Side-chain recognition between a minibinder and a lactoylglutathione lyase family protein

The site on this lactoylglutathione lyase family protein spreads across strands, loops and a helix, mixing nonpolar side chains with carboxylates and exposed backbone groups. A binder must cover the greasy parts while compensating any polar group that it takes out of water.

The target sequence is: MAKNQVVHYEIPAEQPETLSKFYSDLFGWTFQKIPVPGLEFWLCNAAEANSPGINAAVIQRQNPQQPSMNYVGVESIDAIIEKATATGATVALPKMPVPGGRAIAVVIDPQGNLFGLMEEPTQ

The starting 90-residue minibinder is: SKQFSQAKQRKAAATQREFLRKALEKSRKEQGLTEDNAVTVTVKKSEFLAFFKEKHPDDEDVQEIGRRVLRALERIAKAGRAWIHFRIKN

Predicted structure:
């Protein structure tokens, strides 16, 4: 059940495999390469069942200005966007379905920072 | 920076959603892809902005939100989304 907490973040990398190894050697994170055509994408399961933690991804940087991005897990992207736009946010990417029955959106906060929303599938 | 009313934000979001839905459908058809595939969606800036002006010819605030959204799409495109890749063209 989504609790409006950061549940995912992206680490941009010039060389995703190399950076994934850096984090694996440093923190013991386990990475899986996700097969996506035309994109190098490494998913980390850094969260442990018995402790707080947030899963990350290492993703190929498309330009040197690419920021890290946090995703907040929410029950309803539509409901959060409604609240956010009432208080000065702008929708950068509206709710878009992604594989696995999930959906994402991207929002610009009132001070110009990007953040993501992630919604799990309804059963 | 100017804060826009929620009503104008909703209009802009709906307009953007319609544009991107059409662009996504077109891109999948051209590439022979389904919903289960990663896809590259090409967005031409002039077409995006023209669509906002077509839908909201007398609402400069909604058109300005559209311009801000386009700049944000450029940042997202450069971020390399794993499932939907945007290619933004002049």
């Amino acid at each position: 059940m989504a609790k409006n907490q950061v549940v995912h973040y992206e680490i941009p990398a010039e060389q995703p495999e190399t950076l994934s190894k850096f984090y694996s050697d440093l923190f013991g994170w386990t990475f899986q390469k996700i097969p996506v055509p035309g994109l190098e994408f490494w998913l980390c399961n850094a969260a442990e069942a018995n402790s707080p933690g947030i899963n990350a991804a290492v993703i190929q940087r498309q330009n040197p200005q690419q920021p890290s991005m946090n995703y907040v897990g929410v029950e309803s992207i539509d409901a959060i966007i409604e609240k956010a736009t009432a208080t000065g946010a702008t929708v950068a990417l509206p709710k878009m379905p992604v594989p696995g029955g999930r959906a994402i959106a991207v929002v610009i906060d009132p001070q110009g920072n990007l953040f993501g929303l992630m919604e799990e599938p309804t059963q | 920076s100017k804060q826009f009313s929620q009503a104008k934000q909703r209009k802009a979001a709906a307009t953007q959603r319609e544009f991107l839905r059409k662009a996504l459908e077109k891109s999948r058809k051209e590439q022979g892809l389904t919903e289960d595939n990663a896809v590259t969606v090409t967005v031409k800036k002039s077409e995006f902005l023209a669509f906002f002006k077509e839908k909201h010819p007398d609402d400069e605030d909604v058109q300005e939100i559209g311009r801000r959204v386009l700049r944000a799409l450029e940042r997202i495109a450069k971020a390399g989304r794993a499932w939907i890749h945007f290619r933004i063209k002049n």

All structures and outcomes here come from computational prediction, and none is measured. Each mutant is built on the running best and compared with it. Changed residues always belong to the binder, and the partners they contact belong to the target.

The first mutant is Q3R+R75K. Gln3 only grazes target Gly88, while Arg75, in helix 3, hydrogen bonds to the Gly112 backbone and rests against Leu114. Predicted binding is weaker. The mutant cannot be placed reliably. Lysine may be a poor substitute for the broad guanidinium group, but neither change is tested alone.

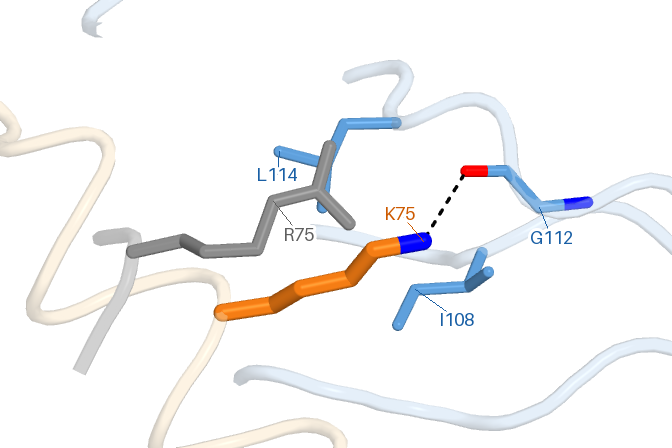
R75K near target Ile108, Gly112 and Leu114, with the old side chain gray, the new one orange and target residues blue. In every panel, a dashed line is a polar contact in that particular model; the text goes by what most predictions agree on, which may be fewer bonds.

R21M replaces a helix 1 arginine that has no stable partner. This change is expected to enhance affinity greatly, and the mutant becomes the running best. Met21 lies against target Met96 and Pro97. A flexible, uncharged side chain probably suits this nonpolar patch because it can cover it without the cost of burying a charge.

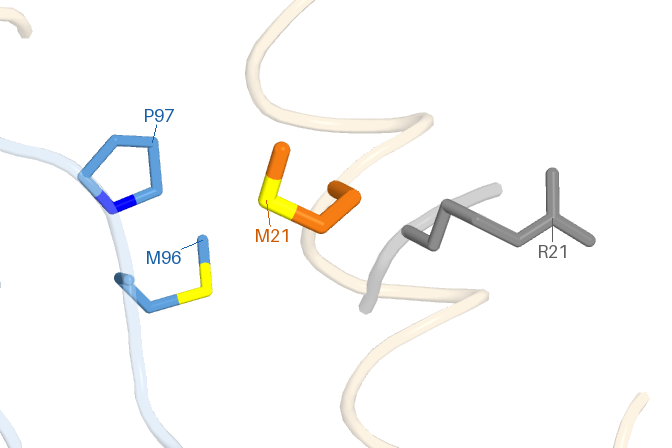
R21M beside target Met96 and Pro97.

In L24F+R75N, the original leucine of helix 1 touches that same Met96 and Pro97, and Arg75 engages Gly112 and Leu114. The mutant is a poorer predicted binder. Phe24 keeps both partners, whereas Asn75 makes no lasting contact. Lost reach at position 75 is a plausible cause, though the bulk of the new ring may contribute.

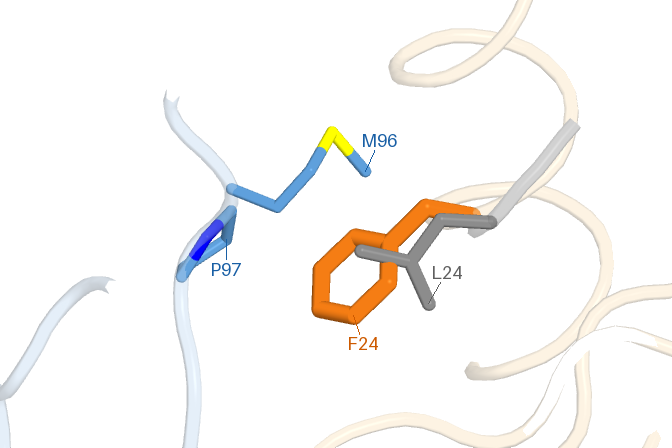
L24F beside target Met96 and Pro97.

W83F+I84P alters a loop tryptophan that contacts target Phe41, Leu43, Val98 and Pro99, and a strand 2 isoleucine that contacts Met96 and Val98. The pair is predicted to destabilize the complex severely. No dependable pose emerges. Phenylalanine offers less surface and proline removes a backbone NH from a strand, so either could be responsible.

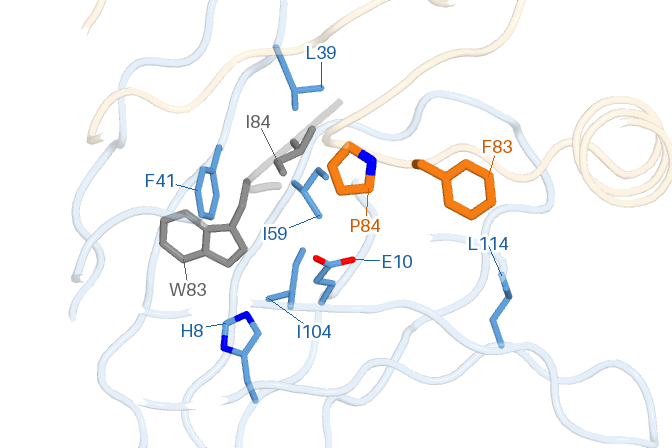
W83F+I84P laid onto the earlier design's pose, near target His8, Leu39, Phe41 and Ile104.

R81K+W83I changes the same tryptophan along with loop residue Arg81, which forms a salt bridge to target Glu10 and leans on Met69. This mutant is predicted to bind more weakly. The binder shifts, Lys81 finds no steady partner and Ile83 merely brushes Pro99. Positive charge alone does not preserve the salt bridge here, and isoleucine seems too small to replace the indole.

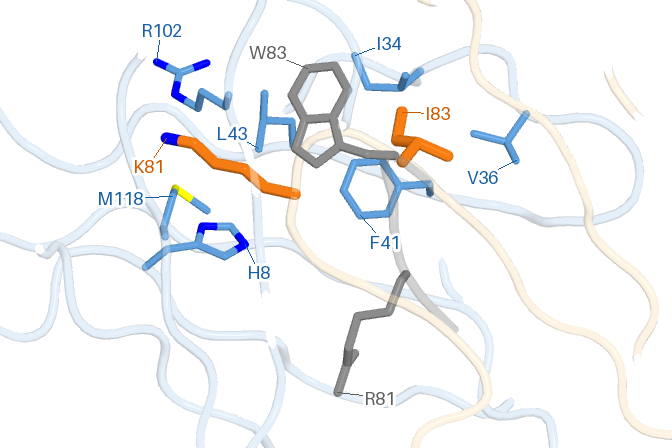
R81K+W83I near target His8, Phe41 and Leu43, with the old binder laid onto the new pose.

Q6I+F86Y touches two separate regions. Gln6, in helix 1, hydrogen bonds to the target's Glu82 side chain and the backbones of Glu82 and Ala86, while Phe86, in strand 2, rests on Leu93. Predicted binding is much weaker, and the binder's placement becomes uncertain. Isoleucine cannot make glutamine's hydrogen bonds, and tyrosine may bring a hydroxyl into nonpolar surroundings, but their shares of the loss are unknown.

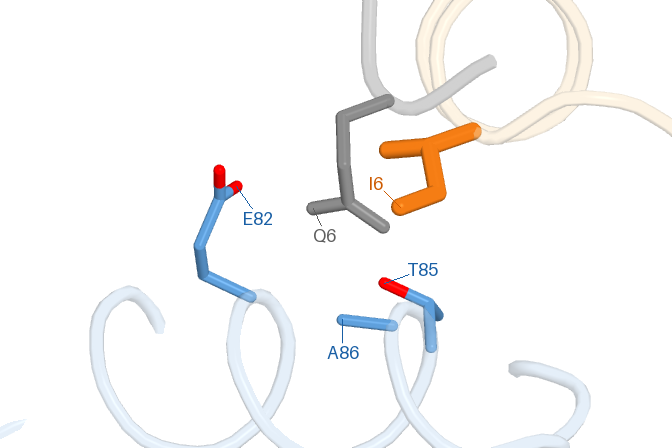
Q6I beside target Glu82, Thr85 and Ala86.

L20R+R81Y replaces the helix 1 leucine covering target Pro94 and Met96, together with the arginine paired with Glu10. It is expected to reduce affinity sharply. In a shifted pose, Tyr81 hydrogen bonds to His8 and meets Phe41 and Val98, but Arg20 only skims the surface, and binder Met21 and Leu24 both lose Met96. A charge within this nonpolar cluster is a likely, though unisolated, cause.

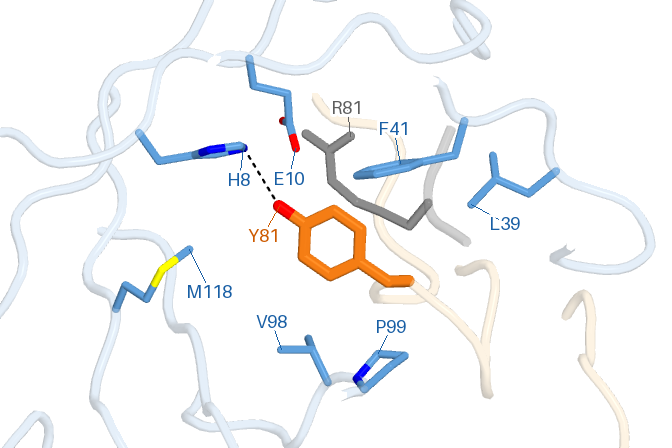
R81Y among target His8, Glu10, Phe41 and Val98, with the old binder laid onto the new pose.

W83V changes only the tryptophan that spans target Phe41, Leu43, Val98 and Pro99. The result is a poorer predicted binder. Val83 retains Val98 and Pro99 but not the other two, which suggests that the indole is useful for its breadth and that hydrophobicity alone is insufficient.

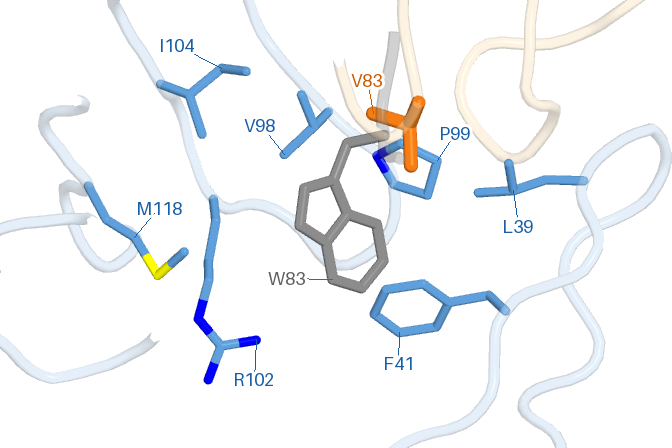
W83V among target Phe41, Val98 and Pro99.

In I76L+R81Q, the outgoing helix 3 isoleucine sits on target Ala92, Leu93, Val106 and Leu114, and Arg81 contacts Glu10 and Met69. The mutant is predicted to bind more tightly, and both changes are carried forward. Leu76 keeps all those partners but Leu114, while Gln81 lightly touches Glu10, Tyr71, Ile104 and their neighbors. The contacts do not explain the gain, although a neutral residue may be cheaper to bury here than arginine.

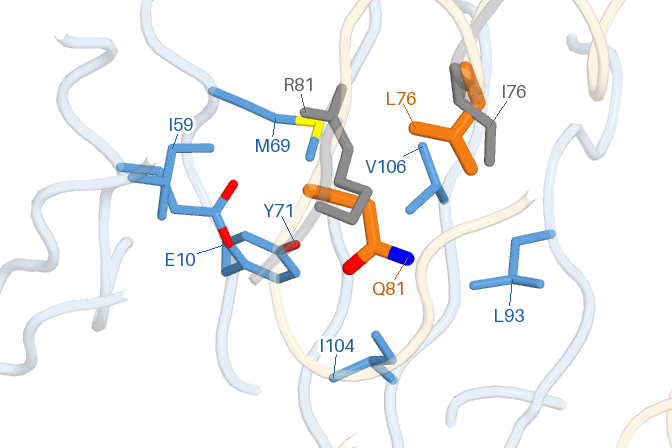
I76L+R81Q among target Glu10, Met69, Tyr71, Leu93 and Val106.

A79G removes the methyl group from a helix 3 residue whose backbone hydrogen bonds to target Gln66. The change is predicted to destabilize the complex. That bond survives, but the one from the backbone of binder Lys78 to target Asn63 is lost. Glycine's flexibility may loosen this end of the helix.

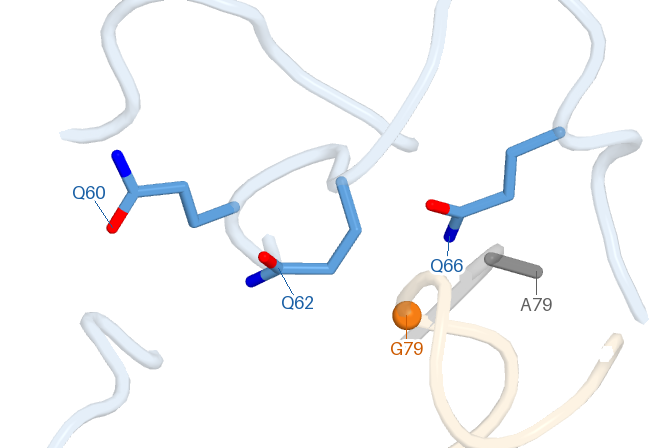
A79G near target Gln60, Gln62 and Gln66, with the old binder laid onto the new pose.

T40V+K78E exchanges a strand 1 threonine lacking a regular partner and the lysine whose backbone bonds to target Asn63. Predicted binding is essentially unchanged, so the running best stands. Val40 grazes Val36 and Pro37, and Glu78 grazes Gln62 and Asn63. Tolerance of a charge reversal suggests that the side chain at 78 is peripheral.

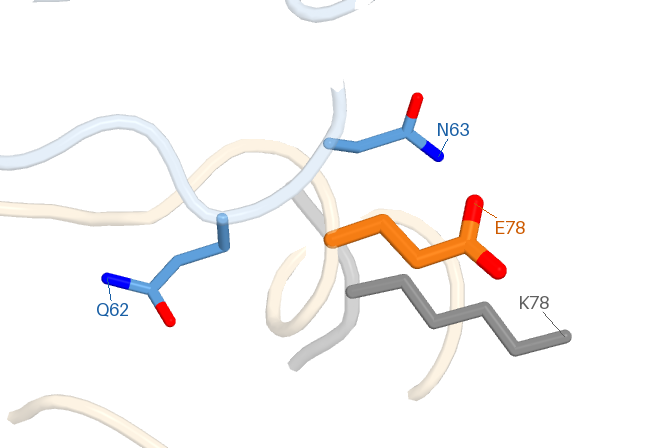
K78E beside target Gln62 and Asn63.

L73K replaces a helix 3 leucine in only faint contact with target Ala92. The mutant is a far poorer predicted binder. Lys73 gains a hydrogen bond to the Ala92 backbone, but the pose moves, separating binder Met21 from target Pro97 and binder Arg17 from target Lys95. Accommodating the charge probably costs more than the new bond returns.

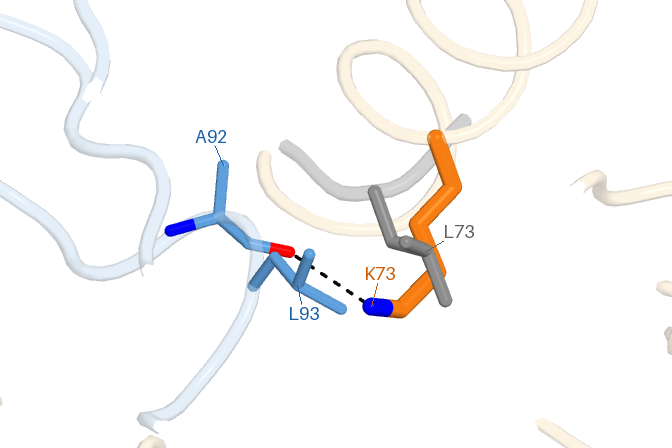
L73K beside target Ala92 and Leu93.

A13V+V69Q alters Ala13 of helix 1, which has no consistent contact in the running best, and Val69 of helix 3, which brushes target Thr90 and Val91. Predicted binding is stronger, making this the running best. Val13 reaches Ile81, while Gln69 remains in slight contact. The added nonpolar packing is a reasonable explanation, although the two changes are not separated.

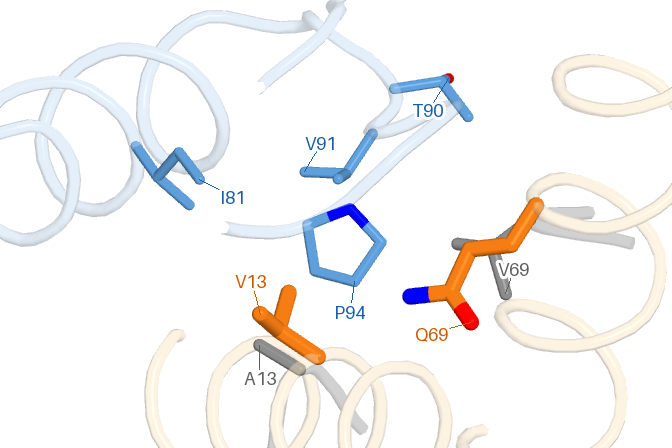
A13V+V69Q near target Ile81, Thr90 and Val91.

A72V+L73A changes adjacent helix 3 residues, the alanine lying on target Ala92 and Ile108 and the leucine skimming Ala92. Expected affinity stays about level, and the pair is not kept. Val72 adds contact with Thr90, and Ala73 still just reaches Ala92. The earlier lysine's penalty therefore seems to come from what it introduced more than from the loss of leucine.

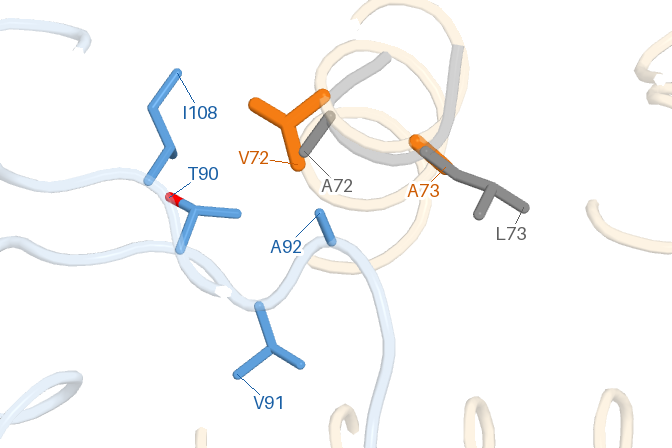
A72V+L73A beside target Thr90, Ala92 and Ile108.

L76V shortens a side chain that now contacts target Met69, Leu93 and Val106. The mutant is predicted to bind about as tightly, and leucine stays. Val76 holds only Val106, while binder Arg75 picks up target Leu114. This position appears to accept aliphatic residues of differing size.

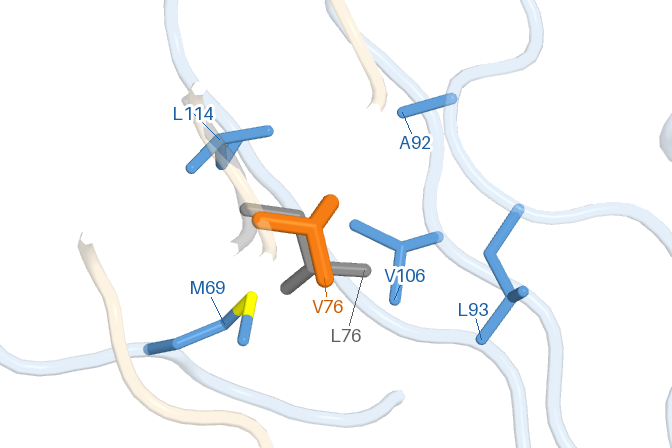
L76V among target Met69, Leu93 and Val106.

Q16M+R17Y replaces two helix 1 residues resting on target Pro94. Gln16 also hydrogen bonds to the backbones of Val91 and Ala92, and Arg17 to that of Lys95. The predicted stability of the complex hardly moves, and neither change is retained. The hydrogen bonds vanish, but both new residues cover Pro94 and Tyr17 lies along Lys95, so nonpolar contact may compensate.

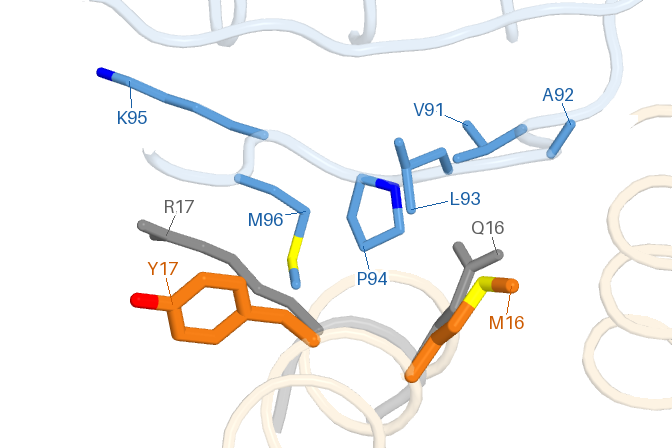
Q16M+R17Y along target Val91, Ala92, Pro94 and Lys95.

In R10G+Q81I, the helix 1 arginine forms a salt bridge with target Glu82, and the glutamine now hydrogen bonds to Tyr71 and touches Ile104. The mutant is a comparable predicted binder and does not displace the running best. Gly10 has no steady contact, and Ile81 sits loosely near Tyr71 and Ile104. Neither polar interaction appears essential, perhaps because water competes for both.

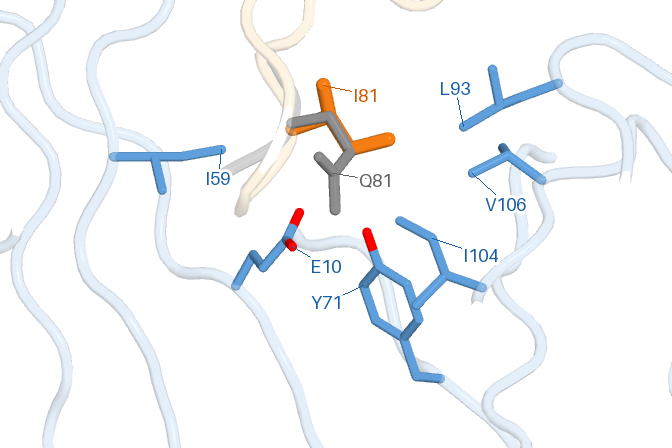
Q81I among target Glu10, Tyr71 and Ile104.

The best design overall carries A13V+R21M+V69Q+I76L+R81Q. It is predicted to bind far more tightly than the start, with a confidently modelled interface.

Its sequence is: SKQFSQAKQRKAVATQREFLMKALEKSRKEQGLTEDNAVTVTVKKSEFLAFFKEKHPDDEDVQEIGRRQLRALERLAKAGQAWIHFRIKN

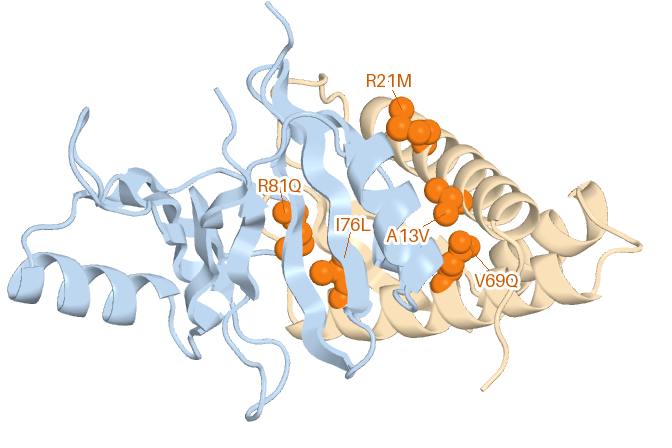
The whole final complex, with the target pale blue, the binder pale orange and side chains that differ from the start as orange spheres.

The predictions favor a binder that covers target Pro94, Met96 and Pro97 with nonpolar side chains at positions 20, 21 and 24, and Met21 gives the clearest single gain. They also favor a broad aromatic at 83, where tryptophan finally spans target His8, Phe41, Tyr71, Val98, Pro99, Ile104 and Met118. Aliphatic residues suit 72 and 76, as does a neutral residue at 81. Evidence from paired changes supports, less firmly, Val13 against target Ile81, nonpolar Ile84 and Phe86 in the binder's strand, and Gln6 and Arg75 as hydrogen bond donors to the target backbone.

The changes to avoid, by these predictions, are a smaller residue at 83, glycine at 79, and positive charge at 21, 73 and probably 20. The salt bridges to target Glu10 and Glu82 appear dispensable, and a new hydrogen bond is unlikely to pay if it draws the binder away from the nonpolar patch.